The starting design was a 91-residue helical minibinder, set against an addiction module antidote protein of the HigA family from Brevundimonas.

Target sequence: MPDRPSTWTPATPAELLRGKLEGRDSLTQDQLAQALGVTRYSVNQILNDKRNITAEMALRLERVFGETAEFWMDVQRDVDLHRARHRLGKTLDALPVVKIDSGPPIASLDSLFPKDDAA

Starting binder sequence: SAREVREEIVASRDDPSLEKFRDFERRLEELIAEAGELREAIEKQLDLAKQFFRAYVRAVRRGEDPEKAERLAQIAFHIAELTARELARLQ

Structure prediction before any mutation:
Amino acid sequence: MPDRPSTWTPATPAELLRGKLEGRDSLTQDQLAQALGVTRYSVNQILNDKRNITAEMALRLERVFGETAEFWMDVQRDVDLHRARHRLGKTLDALPVVKIDSGPPIASLDSLFPKDDAA
Amino acid sequence: SAREVREEIVASRDDPSLEKFRDFERRLEELIAEAGELREAIEKQLDLAKQFFRAYVRAVRRGEDPEKAERLAQIAFHIAELTARELARLQ
Repeated sequence: MPDRPSTWTPATPAELLRGKLEGRDSLTQDQLAQALGVTRYSVNQILNDKRNITAEMALRLERVFGETAEFWMDVQRDVDLHRARHRLGKTLDALPVVKIDSGPPIASLDSLFPKDDAA
Repeated sequence: SAREVREEIVASRDDPSLEKFRDFERRLEELIAEAGELREAIEKQLDLAKQFFRAYVRAVRRGEDPEKAERLAQIAFHIAELTARELARLQ
């Protein structure tokens, strides 16, 4: 993909969902809520950018509209990171950078698994 | 022919020595369906990007607010970028 201008921001779930509604002139918020199996309040909150897309909602959107749940989660992820970077701003630049040498090769990841109890 | 293959499959379904092949065939059919579903999902994502791009073109032609027009283009390009990332993860 070509480089984007530094001033643009990621599309929001609200903007995308409004695009879905506008492309279907007869689809109301009530009908969308019914299709998703959620309340009209939940739909309204998402459309007004007051509620994030959860993984469960992403799966519901995939079933109703056909874009993948991963696509919807990517939209939310990009927005979340963008907003967090904006909020943190200079705070991240001020953090001490502690370099962690990789050290000797790690032979095993056994610590990721619970050890069996001895009988 | 497809009819002849179907009839052979039905006749073999009670043969225990072929149970593993019946499971394999079912798994292949599932993968084909998944591939078709993914292609359709990608097409829908790109159709959404086209919708926003067409709205951008209309806004420019009507002399609408330049910031609104730019936002519509940003949305279209971001959807395309997300779709390309999704495809790259499949390689």

All structures and binding changes described here came from computation, and none was observed in an experiment.

The binder sat on the target through its third and fourth helices. Helix 3 lay against the target's Leu16, Gly19 and Lys20 and the stretch from Phe65 to Thr68. Helix 4 ran along the target's N-terminal loop and across a helical surface bearing Phe71, Asp74, Val75 and Asp78. Each step made one substitution in the binder and compared the result with the parent sequence, meaning the best design up to that point.

The first step was Leu82→Val, in helix 4, where the leucine packed against the target's Phe71, Asp74 and Val75. Carrying this substitution, the modelled complex appeared about as stable as that of the parent sequence, which was retained. Valine reached the same target residues, and the binder's His78 gained a contact with the target's Val75. A shorter aliphatic side chain seemed sufficient to cover this patch.

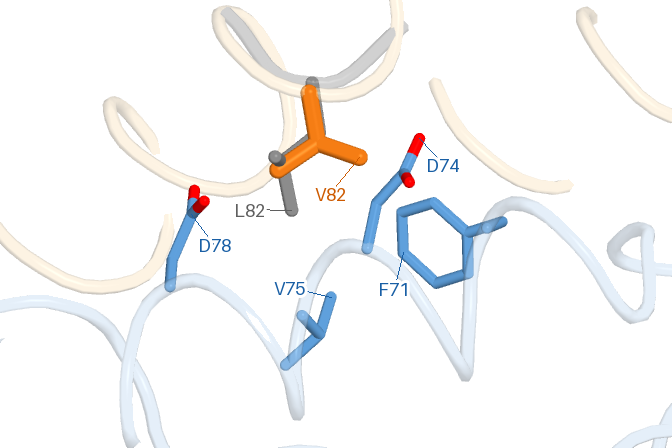
Leu82→Val near the target's Phe71, Asp74, Val75 and Asp78, with the old side chain in gray, the new one in orange and target residues in blue. The close-ups each come from a single predicted structure, whose polar contacts are dashed; the text counts only contacts that most of the models share.

Ile75→Met changed a helix 4 residue that rested on the target's Ala11 and Glu15. This variant was predicted to underperform the parent sequence in binding and was set aside. It could not be placed on the target with confidence. Methionine is also hydrophobic, but its longer, more flexible chain may have fitted less snugly than the compact branch of isoleucine.

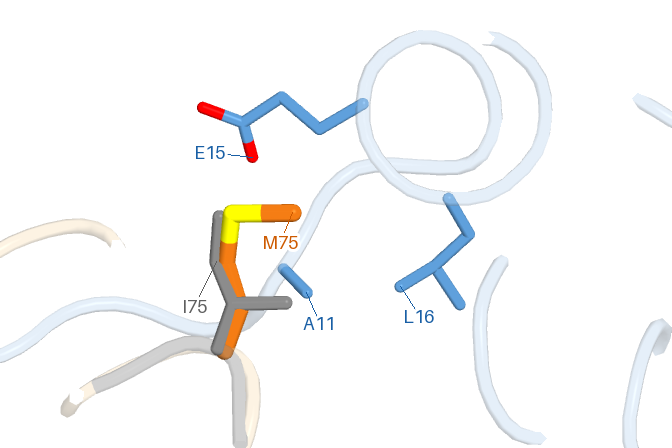
Ile75→Met, with the target's Ala11, Glu15 and Leu16.

In helix 3, Phe52→Leu replaced a ring that lay against the target's Leu16 and Gly19. With leucine present, the binder's hold was expected to loosen, so phenylalanine stayed. No reliable pose emerged. Glycine has no side chain and leaves a flat spot on a helix, which a broad ring probably covered better than leucine could.

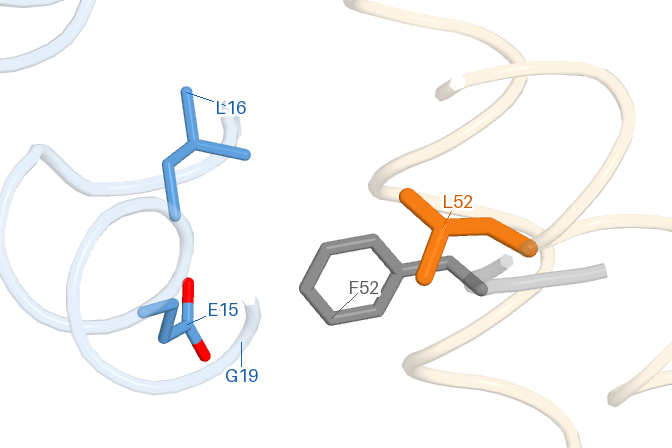
Phe52→Leu, with the target's Glu15, Leu16 and Gly19.

Gln45→Asn shortened a helix 3 residue that packed on the target's Glu67 and Phe71 and hydrogen-bonded to Thr68, including its backbone. Of the two, the parent sequence was the better predicted binder, and it was kept. The variant's position was uncertain. Asparagine offers the same amide one carbon closer to the helix, perhaps too far from Thr68 to preserve those bonds.

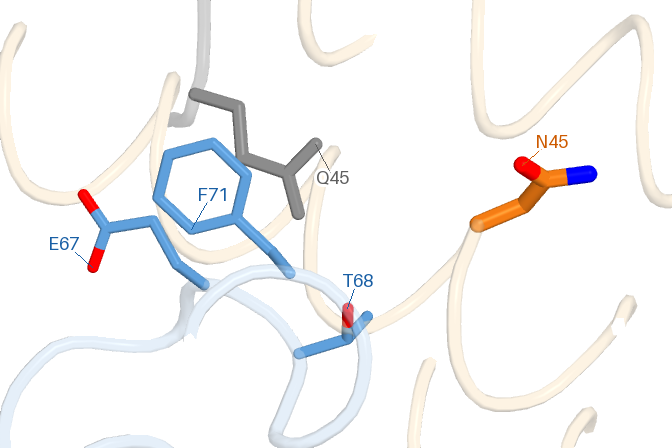
Gln45→Asn, with the variant laid onto the earlier design's pose beside the target's Glu67, Thr68 and Phe71.

The next step was His78→Asn, in helix 4. The histidine packed on the target's Pro10, Ala11 and Asp78, with hydrogen bonds to Asp78 and the Ala11 backbone. The substitution was predicted to be neutral for binding and was not adopted. Asparagine kept only the packing and backbone bond with Ala11, and the binder's Gln74 lost its bond to the target's Thr9. The histidine's other contacts apparently added little on balance.

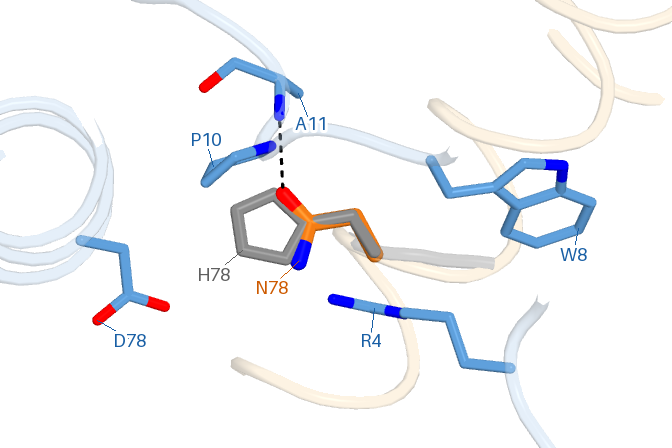
His78→Asn, with the target's Arg4, Trp8, Pro10, Ala11 and Asp78.

One turn away, Gln74→Val altered the residue that leaned on the target's Trp8 and bonded to the Thr9 backbone. The computed result was a binder likely on par with the parent sequence, which stayed in place. Valine still packed on Trp8 but could form no side-chain hydrogen bond. That bond may have been worth little, as is common when water can serve as an alternative partner.

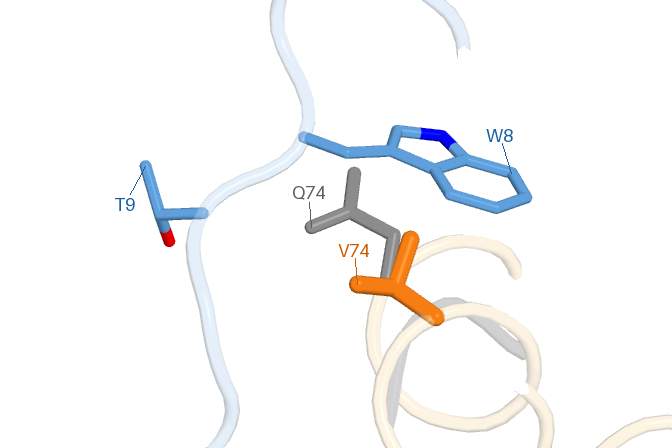
Gln74→Val, with the target's Trp8 and Thr9.

Leu82→Ile returned to the leucine over the target's Phe71, Asp74 and Val75. The predicted complex was about as stable as before, and the parent sequence went unchanged. Isoleucine touched the same residues. Together with valine, it suggested that the exact branching of an aliphatic side chain mattered little here.

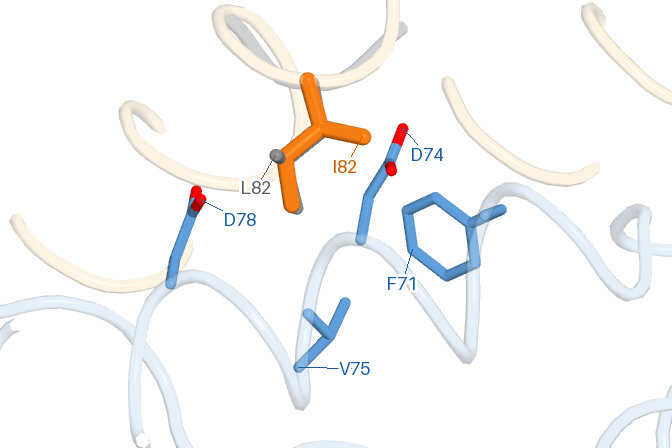
Leu82→Ile, with the target's Phe71, Asp74, Val75 and Asp78.

Leu82→Phe offered the same patch an aromatic ring in place of leucine. In the prediction, this binder fell short of the parent sequence and was dropped. Its placement was too uncertain to assign contacts. Since valine and isoleucine were both tolerated, the likeliest explanation was that the ring was too large or rigid for the space.

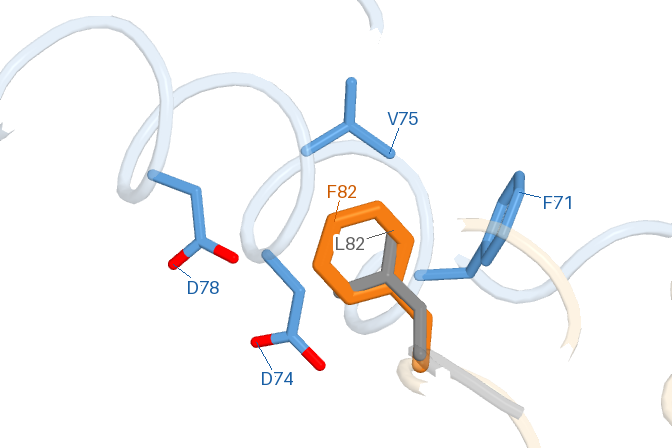
Leu82→Phe, with the target's Phe71, Asp74, Val75 and Asp78.

Thr83→Ser removed a methyl group from a helix 4 residue that only grazed the target's Phe71. The binder's modelled grip weakened, so threonine was retained. The variant settled into no dependable pose, and so faint an original contact did not explain the result. The methyl may have supported packing within the binder itself.

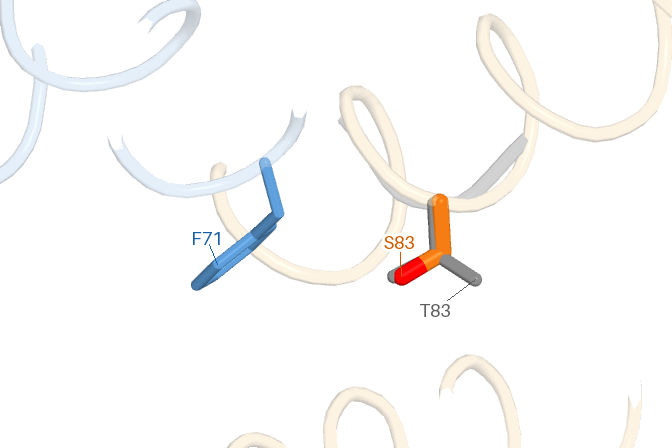
Thr83→Ser, with the target's Phe71.

Leu48→Val trimmed a helix 3 side chain that packed against the target's Leu16 and Lys20. Between this variant and the parent sequence, the prediction favored the parent for binding, and leucine stayed. How the variant would sit was unresolved. Valine may have been too short to reach Leu16 and the hydrocarbon stem of Lys20, and it is also less suited to a helix.

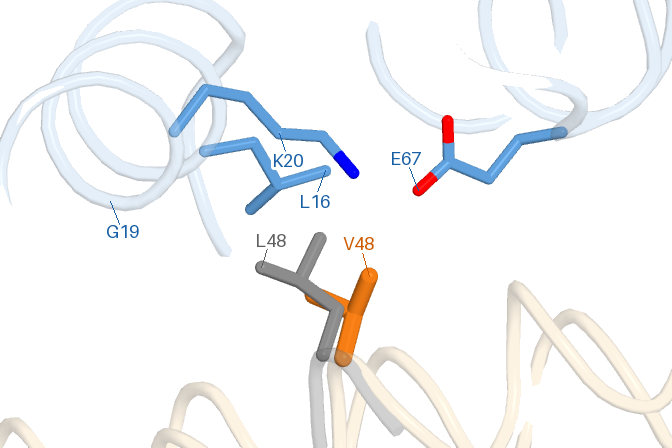
Leu48→Val, with the target's Leu16, Gly19, Lys20 and Glu67.

Arg71→Val changed a helix 4 residue that formed a salt bridge with the target's Glu15 and hydrogen bonds to the Thr9 side chain and the backbones of Thr9 and Pro10. It was predicted to be strongly detrimental to binding and was discarded. No trustworthy arrangement of the complex was found. Valine lacks arginine's reach, charge and hydrogen-bond donors, so it presumably gave up the whole network at once.

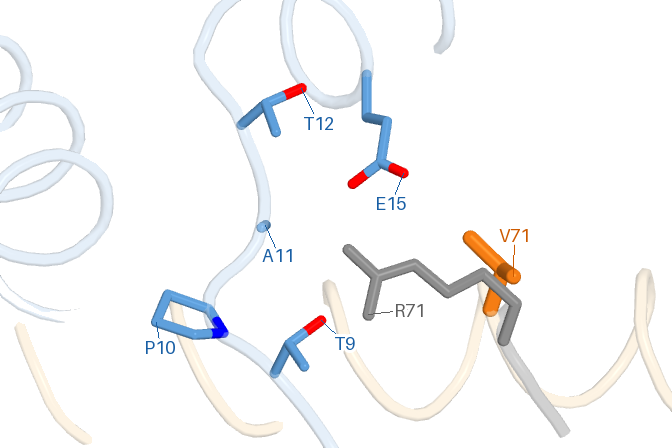
Arg71→Val, with the target's Thr9, Pro10, Ala11, Thr12 and Glu15.

His78→Gln revisited the histidine that packed on the target's Pro10 and bonded to its Ala11 and Asp78. This gave a likely better binder by computation, and it became the new parent sequence. Glutamine packed on Pro10 and Ala11 but showed neither hydrogen bond, while the binder's Leu82 lost touch with the target's Asp74. The contacts therefore did not account for the gain, although a flexible side chain may have settled more easily against the loop.

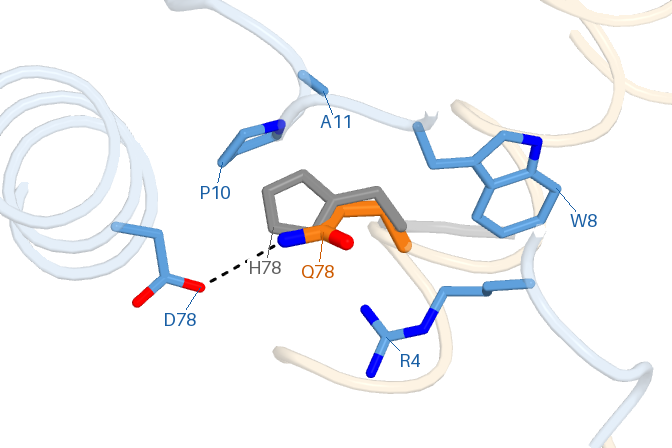
His78→Gln, with the target's Arg4, Trp8, Pro10, Ala11 and Asp78.

With Gln78 in place, Lys44→Ala cut back a helix 3 residue that rested on the target's Gly66 and Glu67. The modelled complex appeared far more stable than that of the parent sequence, and the substitution was carried forward alongside Gln78. Alanine kept both contacts. The lysine had formed no salt bridge with Glu67, so its long chain may have cost more in crowding and lost mobility than it returned. Alanine also favors helix formation.

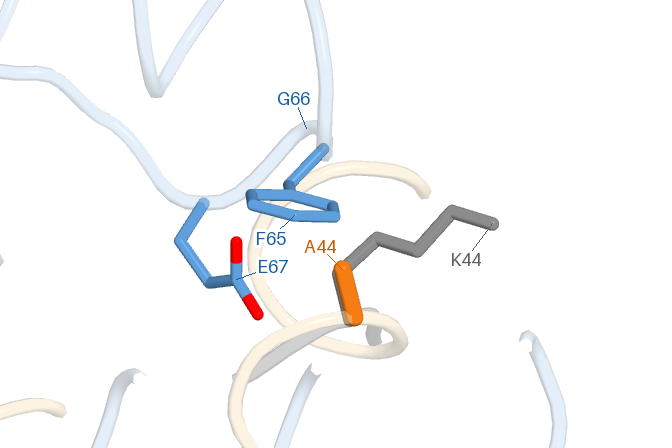
Lys44→Ala, with the target's Phe65, Gly66 and Glu67.

Gln78→Pro came next. In the new parent sequence, the glutamine packed on the target's Trp8, Pro10 and Ala11 and was hydrogen-bonded to the Ala11 backbone. The proline variant was predicted to bind less well and was not kept. Proline touched only Trp8. Elsewhere, the binder's Leu48 gained a contact with the target's Gly19, and its Ala44 lost one with Gly66. Proline lacks a backbone amide hydrogen and probably disturbed helix 4, besides withdrawing from Pro10 and Ala11.

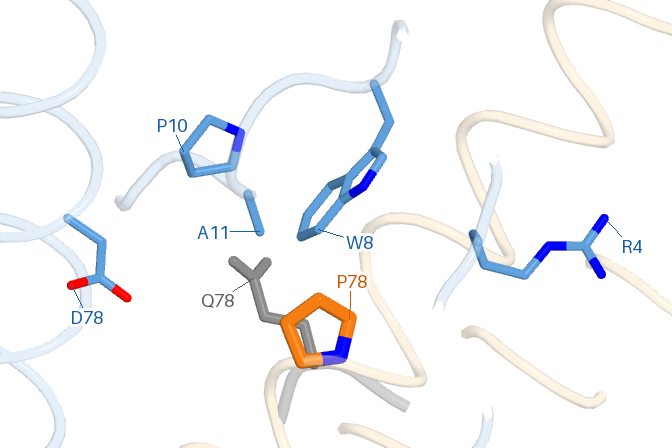
Gln78→Pro, with the target's Arg4, Trp8, Pro10, Ala11 and Asp78.

Gln78→His exchanged that same glutamine for the original residue, now in the presence of Ala44. The binder's predicted hold stayed about the same, and glutamine remained. Histidine recovered its original contacts, including the bond to the target's Asp78, and the binder's Gln74 bonded to the Thr9 backbone again. However, the binder's Ala44 and Phe77 lost contact with the target's Gly66 and Pro2, respectively. Glutamine's earlier advantage thus seemed to depend on the surrounding sequence.

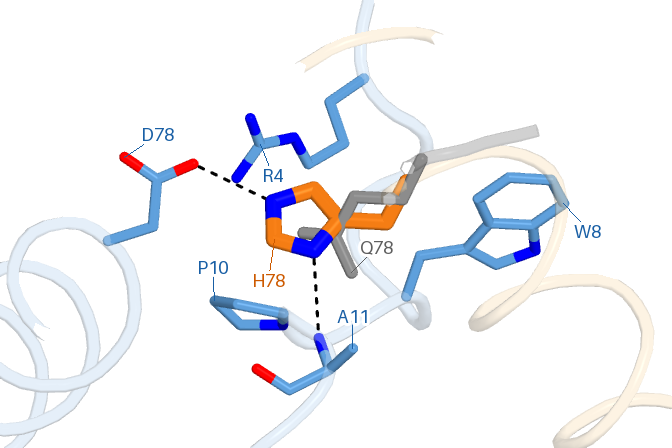
Gln78→His, with the target's Arg4, Trp8, Pro10, Ala11 and Asp78.

Gln78→Trp put a large ring system where glutamine met the target's Trp8, Pro10 and Ala11. Of the two, the parent sequence was computed to be the better binder, and it was retained. Tryptophan spread across the target's Arg4, Thr9, Pro10, Ala11 and Asp78, but lost the Trp8 contact and the backbone bond. Its bulk may have crowded this partly polar site, so touching more residues brought no benefit.

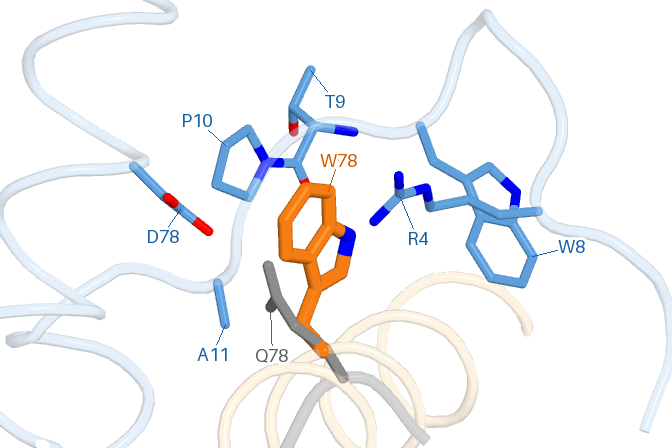
Gln78→Trp, with the target's Arg4, Trp8, Thr9, Pro10, Ala11 and Asp78.

Leu48→Glu introduced a charge where leucine packed on the target's Leu16 and Lys20. The substitution was predicted to be very damaging to binding and was rejected. The model could not position the variant reliably. Although Lys20 offered a possible partner, burying a carboxylate against Leu16, near the target's acidic Glu67, was probably too costly.

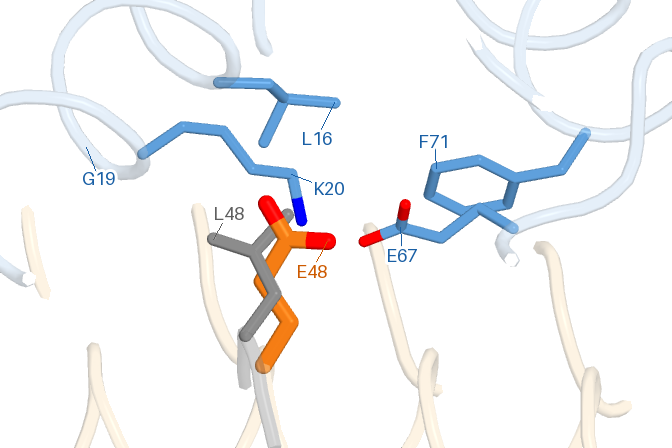
Leu48→Glu, with the target's Leu16, Gly19, Lys20, Glu67 and Phe71.

Leu48→Asn tried an uncharged polar residue against the same Leu16 and Lys20 of the target. The model indicated a likely poorer binder than the parent sequence, so leucine was kept. Asparagine only brushed the target's Lys20 and Glu67, and the binder's Ala44 lost its contacts with Gly66 and Glu67. Taken with valine and glutamate, this suggested that the position needed both leucine's reach and its hydrophobicity.

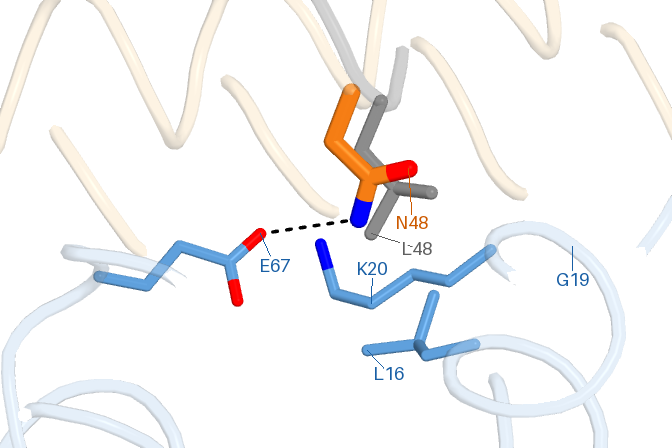
Leu48→Asn, with the target's Leu16, Gly19, Lys20 and Glu67.

The best design overall carried Lys44→Ala/His78→Gln. It had a confidently modelled interface and was predicted to bind far better than the starting design.

Final binder sequence: SAREVREEIVASRDDPSLEKFRDFERRLEELIAEAGELREAIEAQLDLAKQFFRAYVRAVRRGEDPEKAERLAQIAFQIAELTARELARLQ

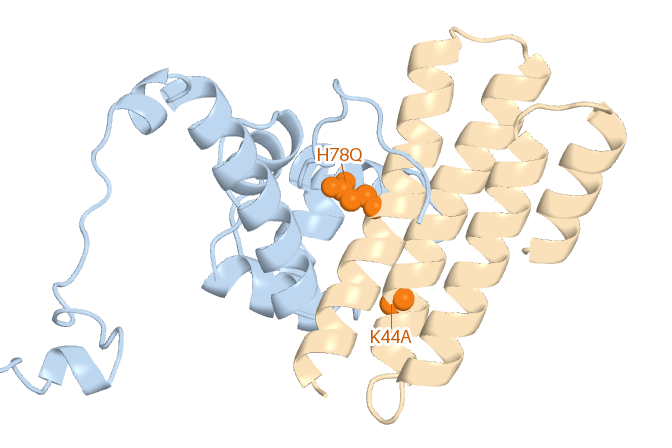
The whole final complex, with the target in pale blue, the binder in pale orange and the side chains that differ from the start as orange spheres.

For this target, the predictions favored a binder with well-fitted hydrophobic side chains: Leu48 and Phe52 around the target's Leu16, Ile75 on its Ala11 and Glu15, and an aliphatic residue at position 82 over its Phe71 and Val75. They also favored long polar side chains in two places, Arg71 reaching the target's Thr9, Pro10 and Glu15, and Gln45 reaching its Thr68. Position 44 did best with a small alanine against the target's Gly66 and Glu67. Position 78 suited a medium-sized polar residue, with glutamine ahead of histidine in only one of two comparisons, and position 74 accepted glutamine or valine. The binder's Ile79 and the salt bridges of its Glu81, Arg85 and Arg89 also lay in the interface but went untested.

The predictions argued against shortening the binder's side chains at 45, 52, 71 or 83, and against methionine at 75, phenylalanine at 82, and proline or tryptophan at 78. Position 48 disfavored both shorter and polar residues, and the largest predicted losses came from placing a negative charge there or removing the arginine at 71.